# Tuning a minibinder against a Deinococcus acetyltransferase

The target is an acetyltransferase from Deinococcus, possibly one domain of a larger protein. Its binding site comprises a helix, the flanking loops and nearby charged residues.

Target sequence: MAALTLRPLRSGDEVTAARWGQNRDFCLANGWTPGLSERVLCRHWLGVMAGVGPGFLRLGIEEEGRLIGYTDLADLTRLSGEFGIALGEPATWGQGRGTRAGRLMLAHAFGPLGLREVRAEVHAPNTRSHALLRRLGFVRAGEGEPEPYRGERVAVLRYRLTRDSFIP

Starting 78-residue minibinder: SEAARFAFEAAVEFVREFLSQRGLAAPAPGHQRFELTLRNSDGSEAIVTVYAPSKADARRAVRHILKHVPRDVVLLPD

This is the structural model for those sequences.
């Protein structure tokens, strides 16, 4: 498999990300609302890239010079954050890229950022995301409020990973 | 700053379009109209209109959307 890296977002990434939002399968699998216009998505990503607060970090997943996805830490504090990841093209799914990118982000979270705990939430029917989090070492930690997923309100399962439990 | 204002305006547009795609931006049976206030780090504010069964549902919907925007943008309490 080609080398995969995490990098800061840069000019042009907003266009690629807006294109991902035009794929209904991507939106449904990743909890994005389908039907958002390319303009609104571009401006949203430009706003994230202009990012002013220390409470949110989004990195691009790059493979062979192409932006293929993103990973983020939301609700970020000195001690904890909420992990997210998405691969932008369905053809790239199921080939270990999510696990590789997730390990890189978690290594960054527990190392340079000094976090002690990372959380994640997954809609109950999203079996790929549950499997990904388990491969990364996350364990179940309760439920959140039900949320819309593929047109239905579904349970949200909470996961947690501590620095001491993380295996690089 | 100009970057913070741009990011806030983009976030507000994102919230409004997200609500529209979820059927929460226009009247519907069983829904009531709520006006919620978003605030940016520079003190600027925007009002978003949400139609939902209750204020709690309206606030939950917006709070869910805000997970996807910079933490500078907060939903003010009632």
């Amino acid at each position: 498999m080609a080398a995969l890296t995490l990098r800061p977002l840069r000019s042009g990434d907003e266009v690629t990300a807006a294109r991902w939002g035009q794929n209904r399968d991507f939106c449904l699998a990743n909890g994005w609302t389908p039907g958002l216009s390319e303009r609104v998505l571009c401006r949203h990503w430009l706003g994230v890239m202009a990012g002013v607060g220390p409470g949110f970090l989004r990195l691009g997943i790059e493979e062979e010079g192409r932006l293929i996805g993103y990973t983020d830490l939301a609700d970020l504090t000195r001690l904890s954050g909420e992990f997210g990841i998405a691969l932008g093209e369905p053809a790239t799914w199921g080939q270990g890229r999510g696990t590789r990118a997730g390990r890189l982000m978690l290594a960054h979270a527990f190392g340079p950022l000094g976090l002690r705990e990372v959380r994640a939430e997954v809609h109950a029917p999203n079996t790929r995301s549950h499997a990904l989090l388990r491969r990364l070492g996350f364990v179940r930690a309760g439920e959140g409020e039900p949320e819309p997923y593929r047109g239905e309100r579904v349970a949200v399962l909470r996961y947690r990973l501590t620095r001491d439990s993380f295996i690089p | 700053s100009e970057a913070a204002r741009f990011a806030f305006e983009a976030a507000v547009e994102f919230v409004r379009e997200f609500l529209s795609q979820r059927g929460l931006a226009a009247p519907a049976p069983g829904h009531q109209r709520f006006e919620l206030t978003l605030r940016n780090s520079d003190g600027s504010e925007a009002i978003v209109t949400v139609y939902a069964p209750s204020k709690a549902d309206a606030r939950r919907a917006v709070r869910h959307i805000l997970k996807h925007v910079p933490r500078d943008v907060v939903l003010l309490p009632d």

The binder's first helix lies along target T33 to G47, its second reaches target H44 and E121, and the following loop meets target V48, G55 and D75. All structures and shifts in binding are computed predictions, unconfirmed by measurement. Each variant is built from and compared with the current lead, initially the starting design.

## E9D, A10G and E17W

Are these changes bad news for binding?

Result: Yes, they are predicted to be very bad news.

In the lead's first helix, E9 grazes target R43, A10 packs against it, and E17 hydrogen-bonds to target S37. The variant cannot be placed reliably. Glycine may loosen the helix and tryptophan may forfeit the hydrogen bonds, but their effects cannot be separated.

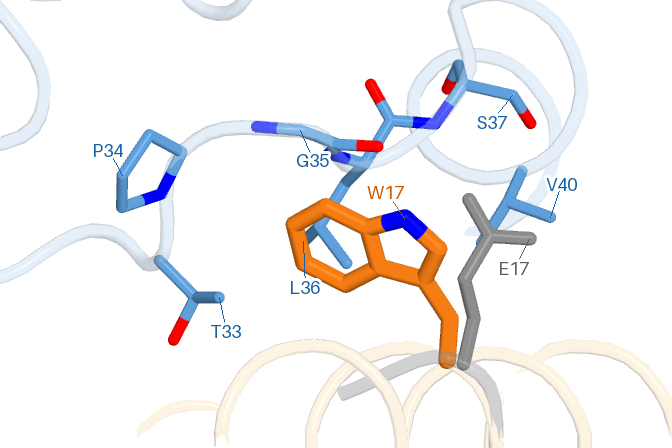
E17W overlaid on the earlier pose, with the old side chain gray, the new one orange and target residues, including L36, S37 and V40, blue. The close-ups each come from a single predicted structure, whose polar contacts are dashed; the text follows the consensus of the predictions, so the two can differ.

## A4R and H68F

With these changes, would the binder hold the target more firmly?

Result: Yes, more firmly in the prediction. This becomes the current lead.

In the second helix, F68 keeps histidine's backbone hydrogen bond to target H44 and adds packing against target W32, while binder V69 loses contact with H44. In the first helix, A4 grazes target V52, whereas R4 has no steady partner. Aromatic packing may explain the gain, though neither change is tested alone.

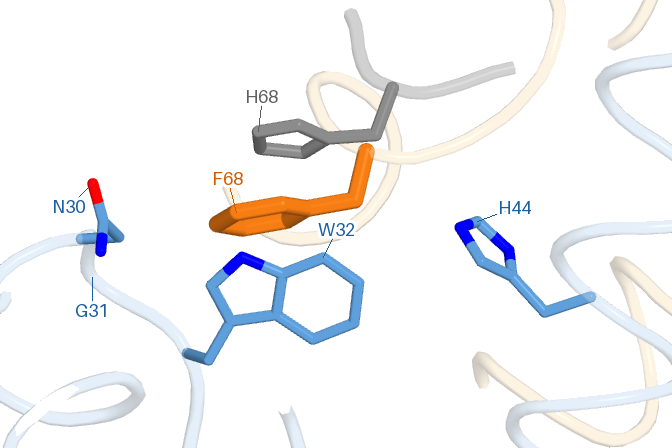
H68F beside target W32 and H44.

## A10Y

Will A10Y let the binder engage the target more strongly?

Result: No, predicted engagement is far weaker.

Binder A10 sits against target R43, and with tyrosine no dependable binding arrangement emerges. The helices probably approach too closely here to admit a ring.

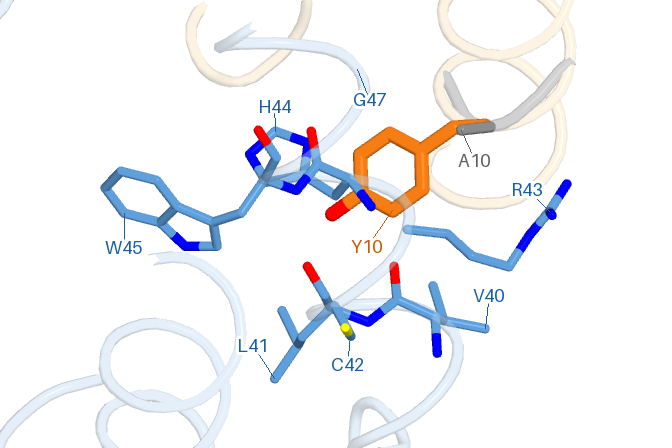
A10Y overlaid on the earlier pose, near target R43 and H44.

## Q21K, H64Q and P77E

Do these changes reduce the binder's affinity?

Result: No, computed affinity increases. All three carry forward.

In the second helix, Q64 trades histidine's hydrogen bond to the target G31 backbone for hydrogen bonding and packing with target E147. In the first helix, K21 keeps glutamine's contact with target G35 but, in this model, not T33. Binder loop position 77 has no steady contact either way. The E147 interaction is a plausible, unisolated contributor.

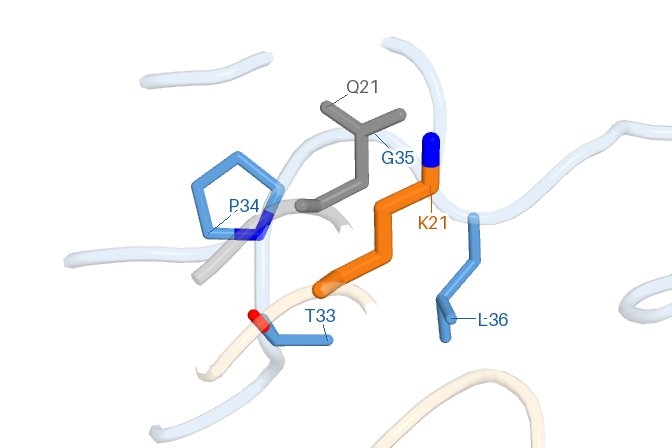
Q21K beside target T33 and G35.

## P70M

Would you expect P70M to help the binder engage?

Result: No, it is predicted to hinder engagement.

P70, in the binder's loop, rests on target V48, while methionine meets target G51 instead. Proline's rigid ring may hold the loop in a more suitable shape.

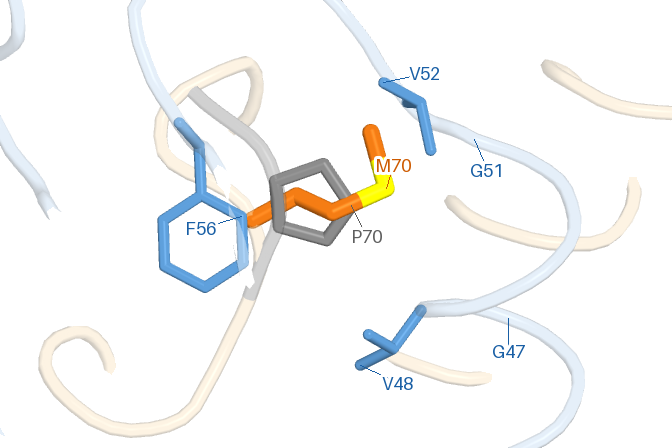
P70M beside target V48 and G51.

## E17W, F68M and R71Y

Is this combination bad news for binding?

Result: Yes, modelled binding is far worse.

In the lead, E17 hydrogen-bonds to target S37, F68 packs against target W32, and loop residue R71 touches target G55 and hydrogen-bonds to the target L76 backbone. The variant has no reliable placement, so blame cannot be apportioned.

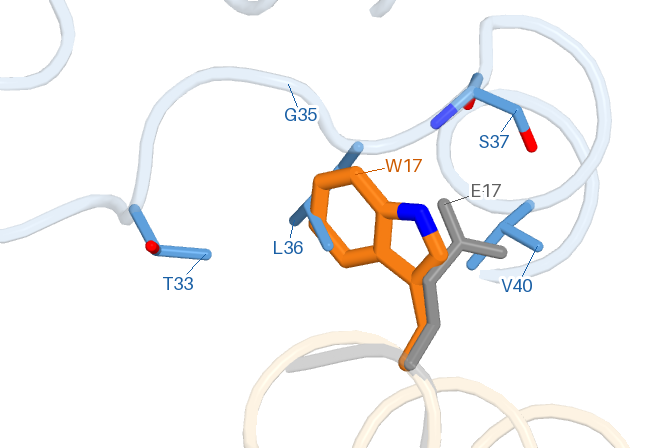
E17W overlaid on the earlier pose, near target L36, S37 and V40.

## F14L

With F14L, would the binder hold on more firmly?

Result: No, its predicted hold is far less firm.

F14, in the first helix, nestles among target W32, L36, V40 and H44. Leucine yields no convincing complex. Although hydrophobic, it probably cannot fill this space as a flat ring does.

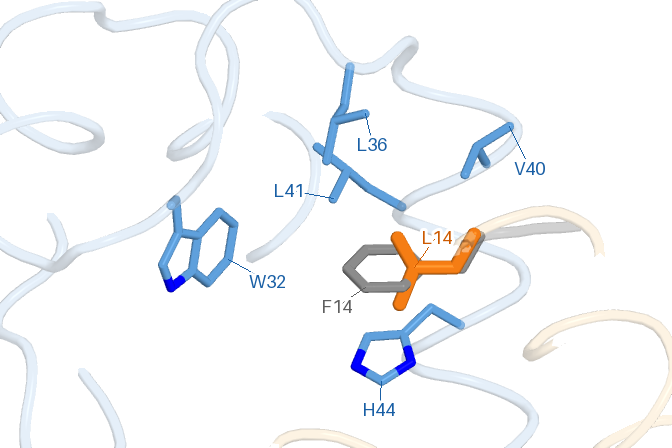
F14L among target W32, L36, V40 and H44.

## E17R

Will E17R strengthen engagement?

Result: No, engagement is expected to be much weaker.

Binder E17 lies against target L36 and V40 and hydrogen-bonds to both the backbone and side chain of target S37. With arginine, the binder's position becomes uncertain. A long hydrogen-bond donor seems a poor substitute for a carboxylate acceptor.

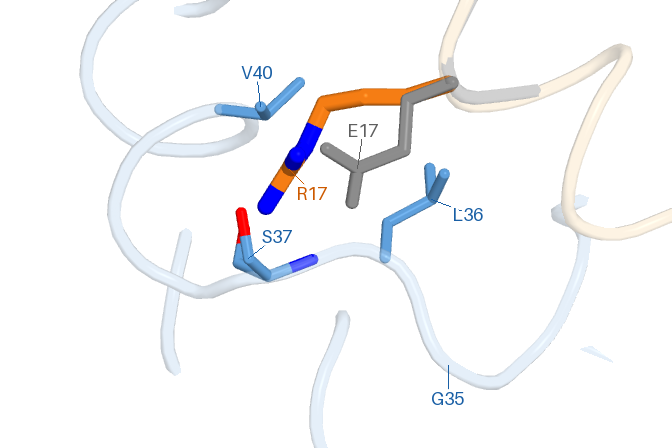
E17R overlaid on the earlier pose, near target S37 and V40.

## R22Q

Does R22Q reduce affinity?

Result: No, predicted affinity rises. This becomes the current lead.

R22, in the first helix, only brushes target T33 and P148, and glutamine only brushes T33. These contacts do not explain the gain.

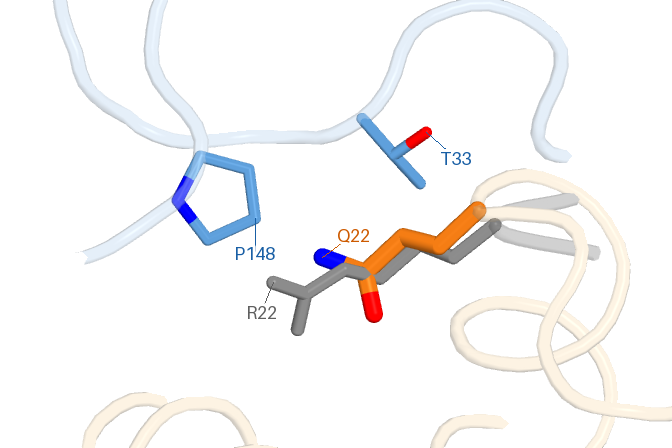
R22Q beside target T33 and P148.

## A7N, F14I and R71N

Would you expect these changes to help engagement?

Result: No, they are predicted to hinder it severely.

In the lead, A7 in the first helix lies against target G47, F14 fills its hydrophobic patch, and R71 forms a salt bridge with target D75. No trustworthy pose emerges for the variant. Crowding, loss of the ring and loss of charge could each contribute.

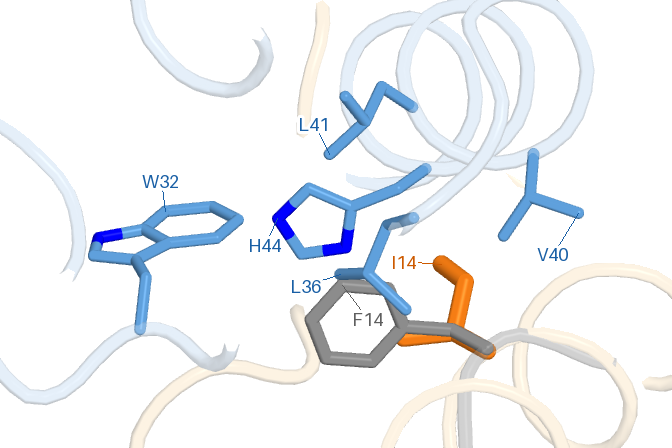
F14I overlaid on the earlier pose, among target W32, L36, V40 and H44.

## F14W

Is F14W bad news for binding?

Result: Yes, very bad news according to the prediction.

Tryptophan keeps binder position 14 aromatic, yet gives no reliable complex. The space among target W32, L36, V40 and H44 apparently suits phenylalanine's particular size and shape.

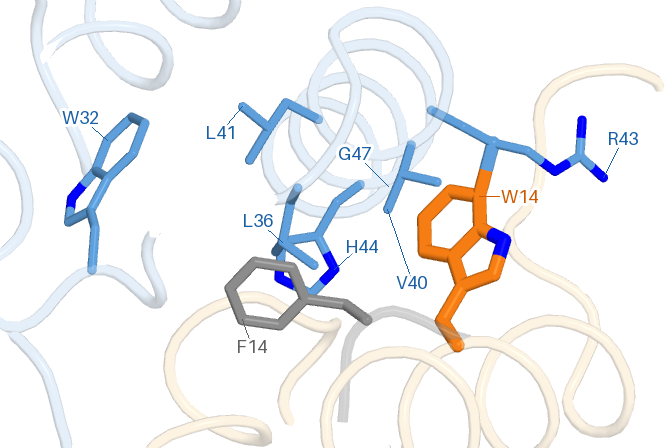
F14W among target W32, L36, V40 and H44.

## F6Q, V15L and K21I

With these changes, would the binder grip more firmly?

Result: No, the modelled grip is far looser.

All three lie in the first helix. F6 packs against target R43, L46 and G47, whereas glutamine merely grazes R43. Position 15 has no steady contact either way, and I21 adds target L36 to lysine's contacts with T33 and G35.

Elsewhere, binder D57 gains a salt bridge to target R153, but F14 and F18 lose target W32, and F18 also loses target L36. Reduced hydrophobic packing may be responsible, though no change is isolated.

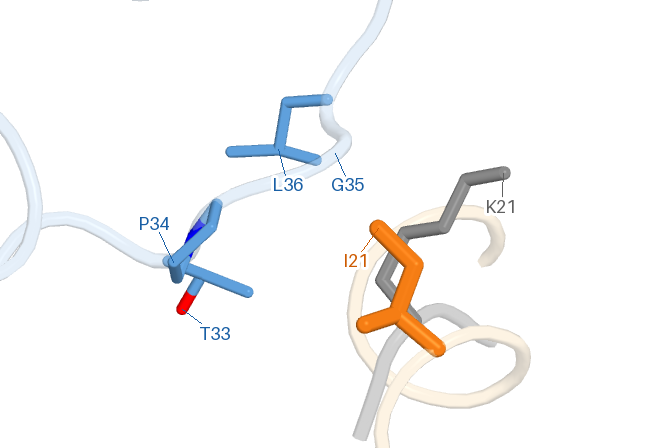
K21I beside target T33, G35 and L36.

## E13K

Will E13K let the binder engage more strongly?

Result: No, far less strongly in the prediction.

E13, in the first helix, forms salt bridges with target R39 and R43 and touches target V40. Lysine leaves the binder without a dependable placement, probably because attraction becomes repulsion.

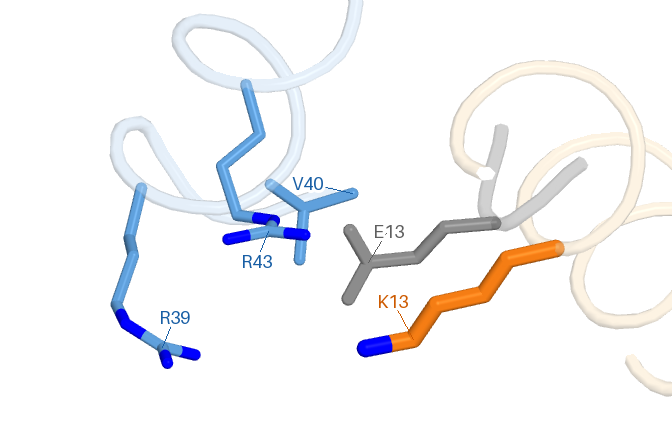
E13K beside target R39, V40 and R43.

## F18Y

Does F18Y lower affinity?

Result: Yes, computed affinity decreases.

F18, in the first helix, contacts target W32, T33 and L36. Tyrosine keeps the latter two, but both it and binder F14 lose W32. The added hydroxyl may be awkward to accommodate, though the lost contacts need not be the cause.

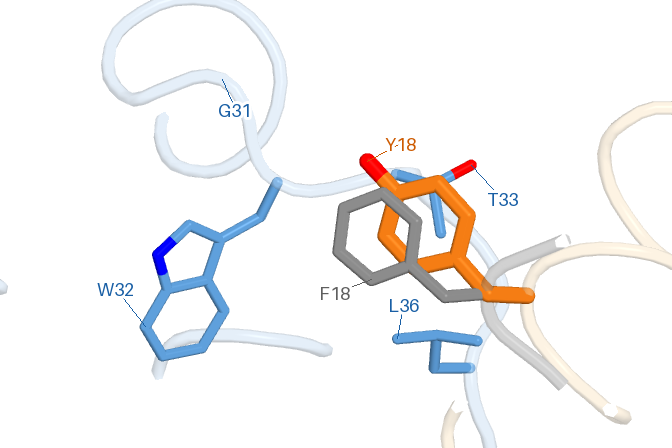
F18Y beside target W32, T33 and L36.

## P70L

Would you expect P70L to help engagement?

Result: No, it is predicted to hinder it greatly.

Leucine meets target V52 in place of V48. Farther away, binder F14 and F18 lose target W32, and F18 loses target L36. As with methionine, removing proline may reshape the loop, here perhaps shifting the whole binder.

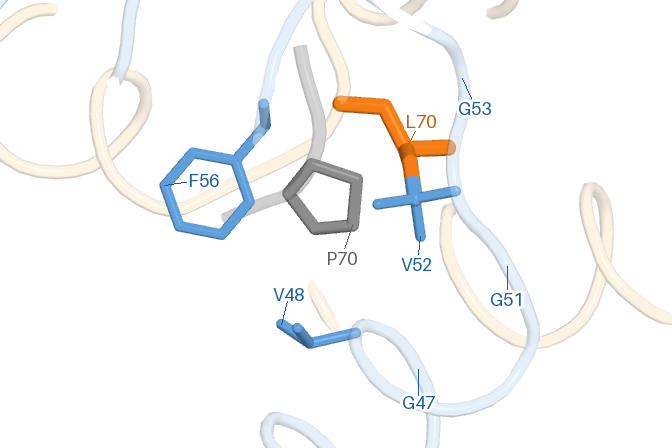
P70L beside target V48 and V52.

## R60K

Is R60K bad news for binding?

Result: No, it is predicted to be neither good nor bad. The lead keeps R60.

In the second helix, R60 packs against target E145, while lysine forms a salt bridge with it. Either long, positive side chain seems adequate.

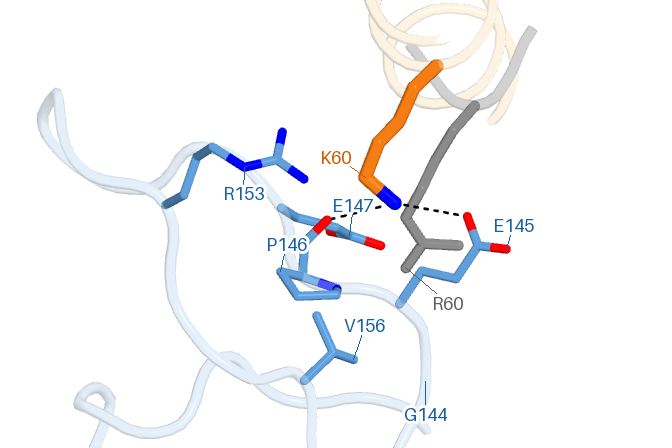
R60K beside target E145 and R153.

## E17D

With E17D, would the binder hold on more firmly?

Result: No, the expected hold is less firm.

Aspartate keeps the packing against target L36 and V40 and the hydrogen bond to the target S37 backbone, but misses the serine side chain. Binder Q64 also loses its hydrogen bond to target E147, K67 its salt bridge to target E121, and R71 its packing against target D75. Glutamate's reach appears to matter alongside its charge.

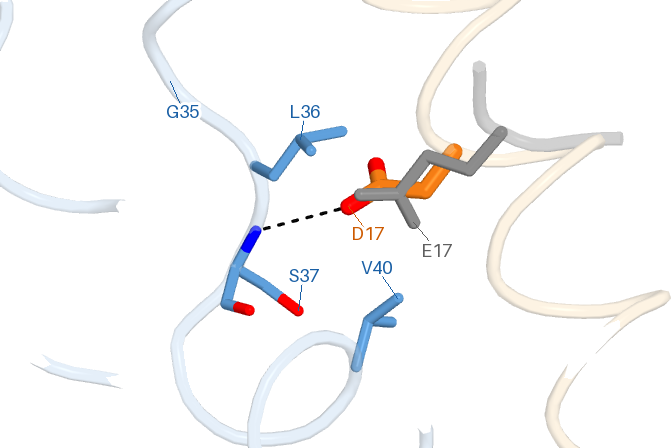
E17D beside target L36, S37 and V40.

## F18T

Will F18T let the binder engage more strongly?

Result: Yes, predicted engagement is stronger. This becomes the current lead.

Of phenylalanine's target partners, W32, T33 and L36, threonine keeps only T33. Binder F14 and F68 also lose W32, and R71 stops packing against target D75. The contacts do not explain the gain, but they suggest that W32 packing is dispensable. A smaller side chain may simply fit more easily.

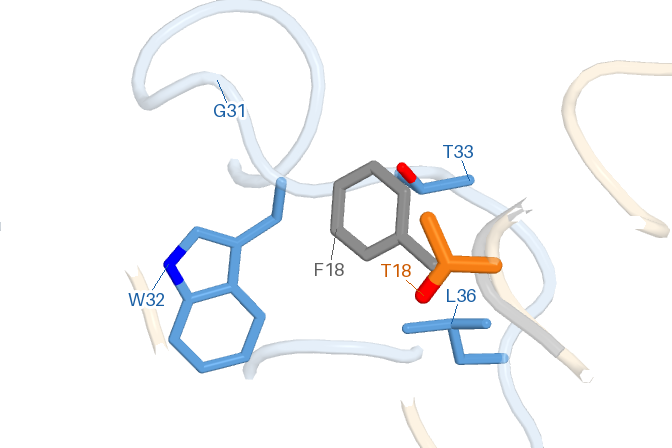
F18T beside target W32, T33 and L36.

## The resulting design

The best design carries A4R, F18T, Q21K, R22Q, H64Q, H68F and P77E. It is predicted to bind far better than the start, with a confidently modelled interface in which R4 now hydrogen-bonds to the target V52 backbone.

Final sequence: SEARRFAFEAAVEFVRETLSKQGLAAPAPGHQRFELTLRNSDGSEAIVTVYAPSKADARRAVRQILKFVPRDVVLLED

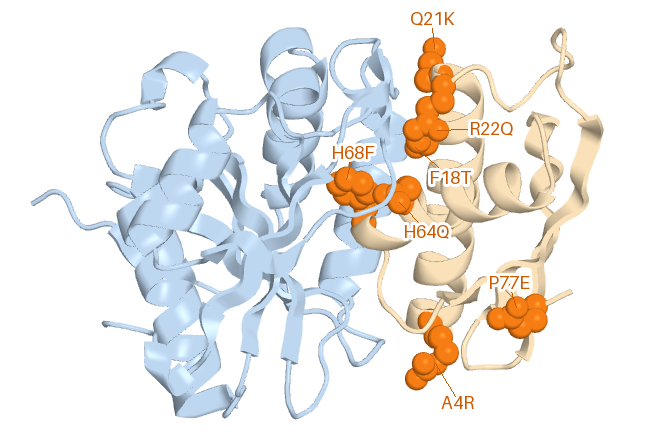
The whole final complex, with the target pale blue, the binder pale orange and side chains that differ from the start as orange spheres.

## What this target wants from a binder

The predictions favor a closely fitted first helix: small A10 against target R43, acidic E13 near target R39 and R43, F14 against target L36, V40 and H44, and E17 reaching target S37. In the binder's loop, they favor P70 on target V48. Binder F6, A7 and R71 also make contacts, but none is tested alone.

Around this core, the predictions favor threonine at binder position 18 and glutamine at 22, and accept arginine or lysine at 60. The second helix pairs Q64 with target E147, K67 with target E121 and the F68 backbone with target H44, though their individual contributions are unknown.

They disfavor bulk at binder position 10, positive charge at 13 or 17, a shorter acid at 17, leucine or tryptophan at 14, tyrosine at 18, and flexible hydrophobic replacements for P70.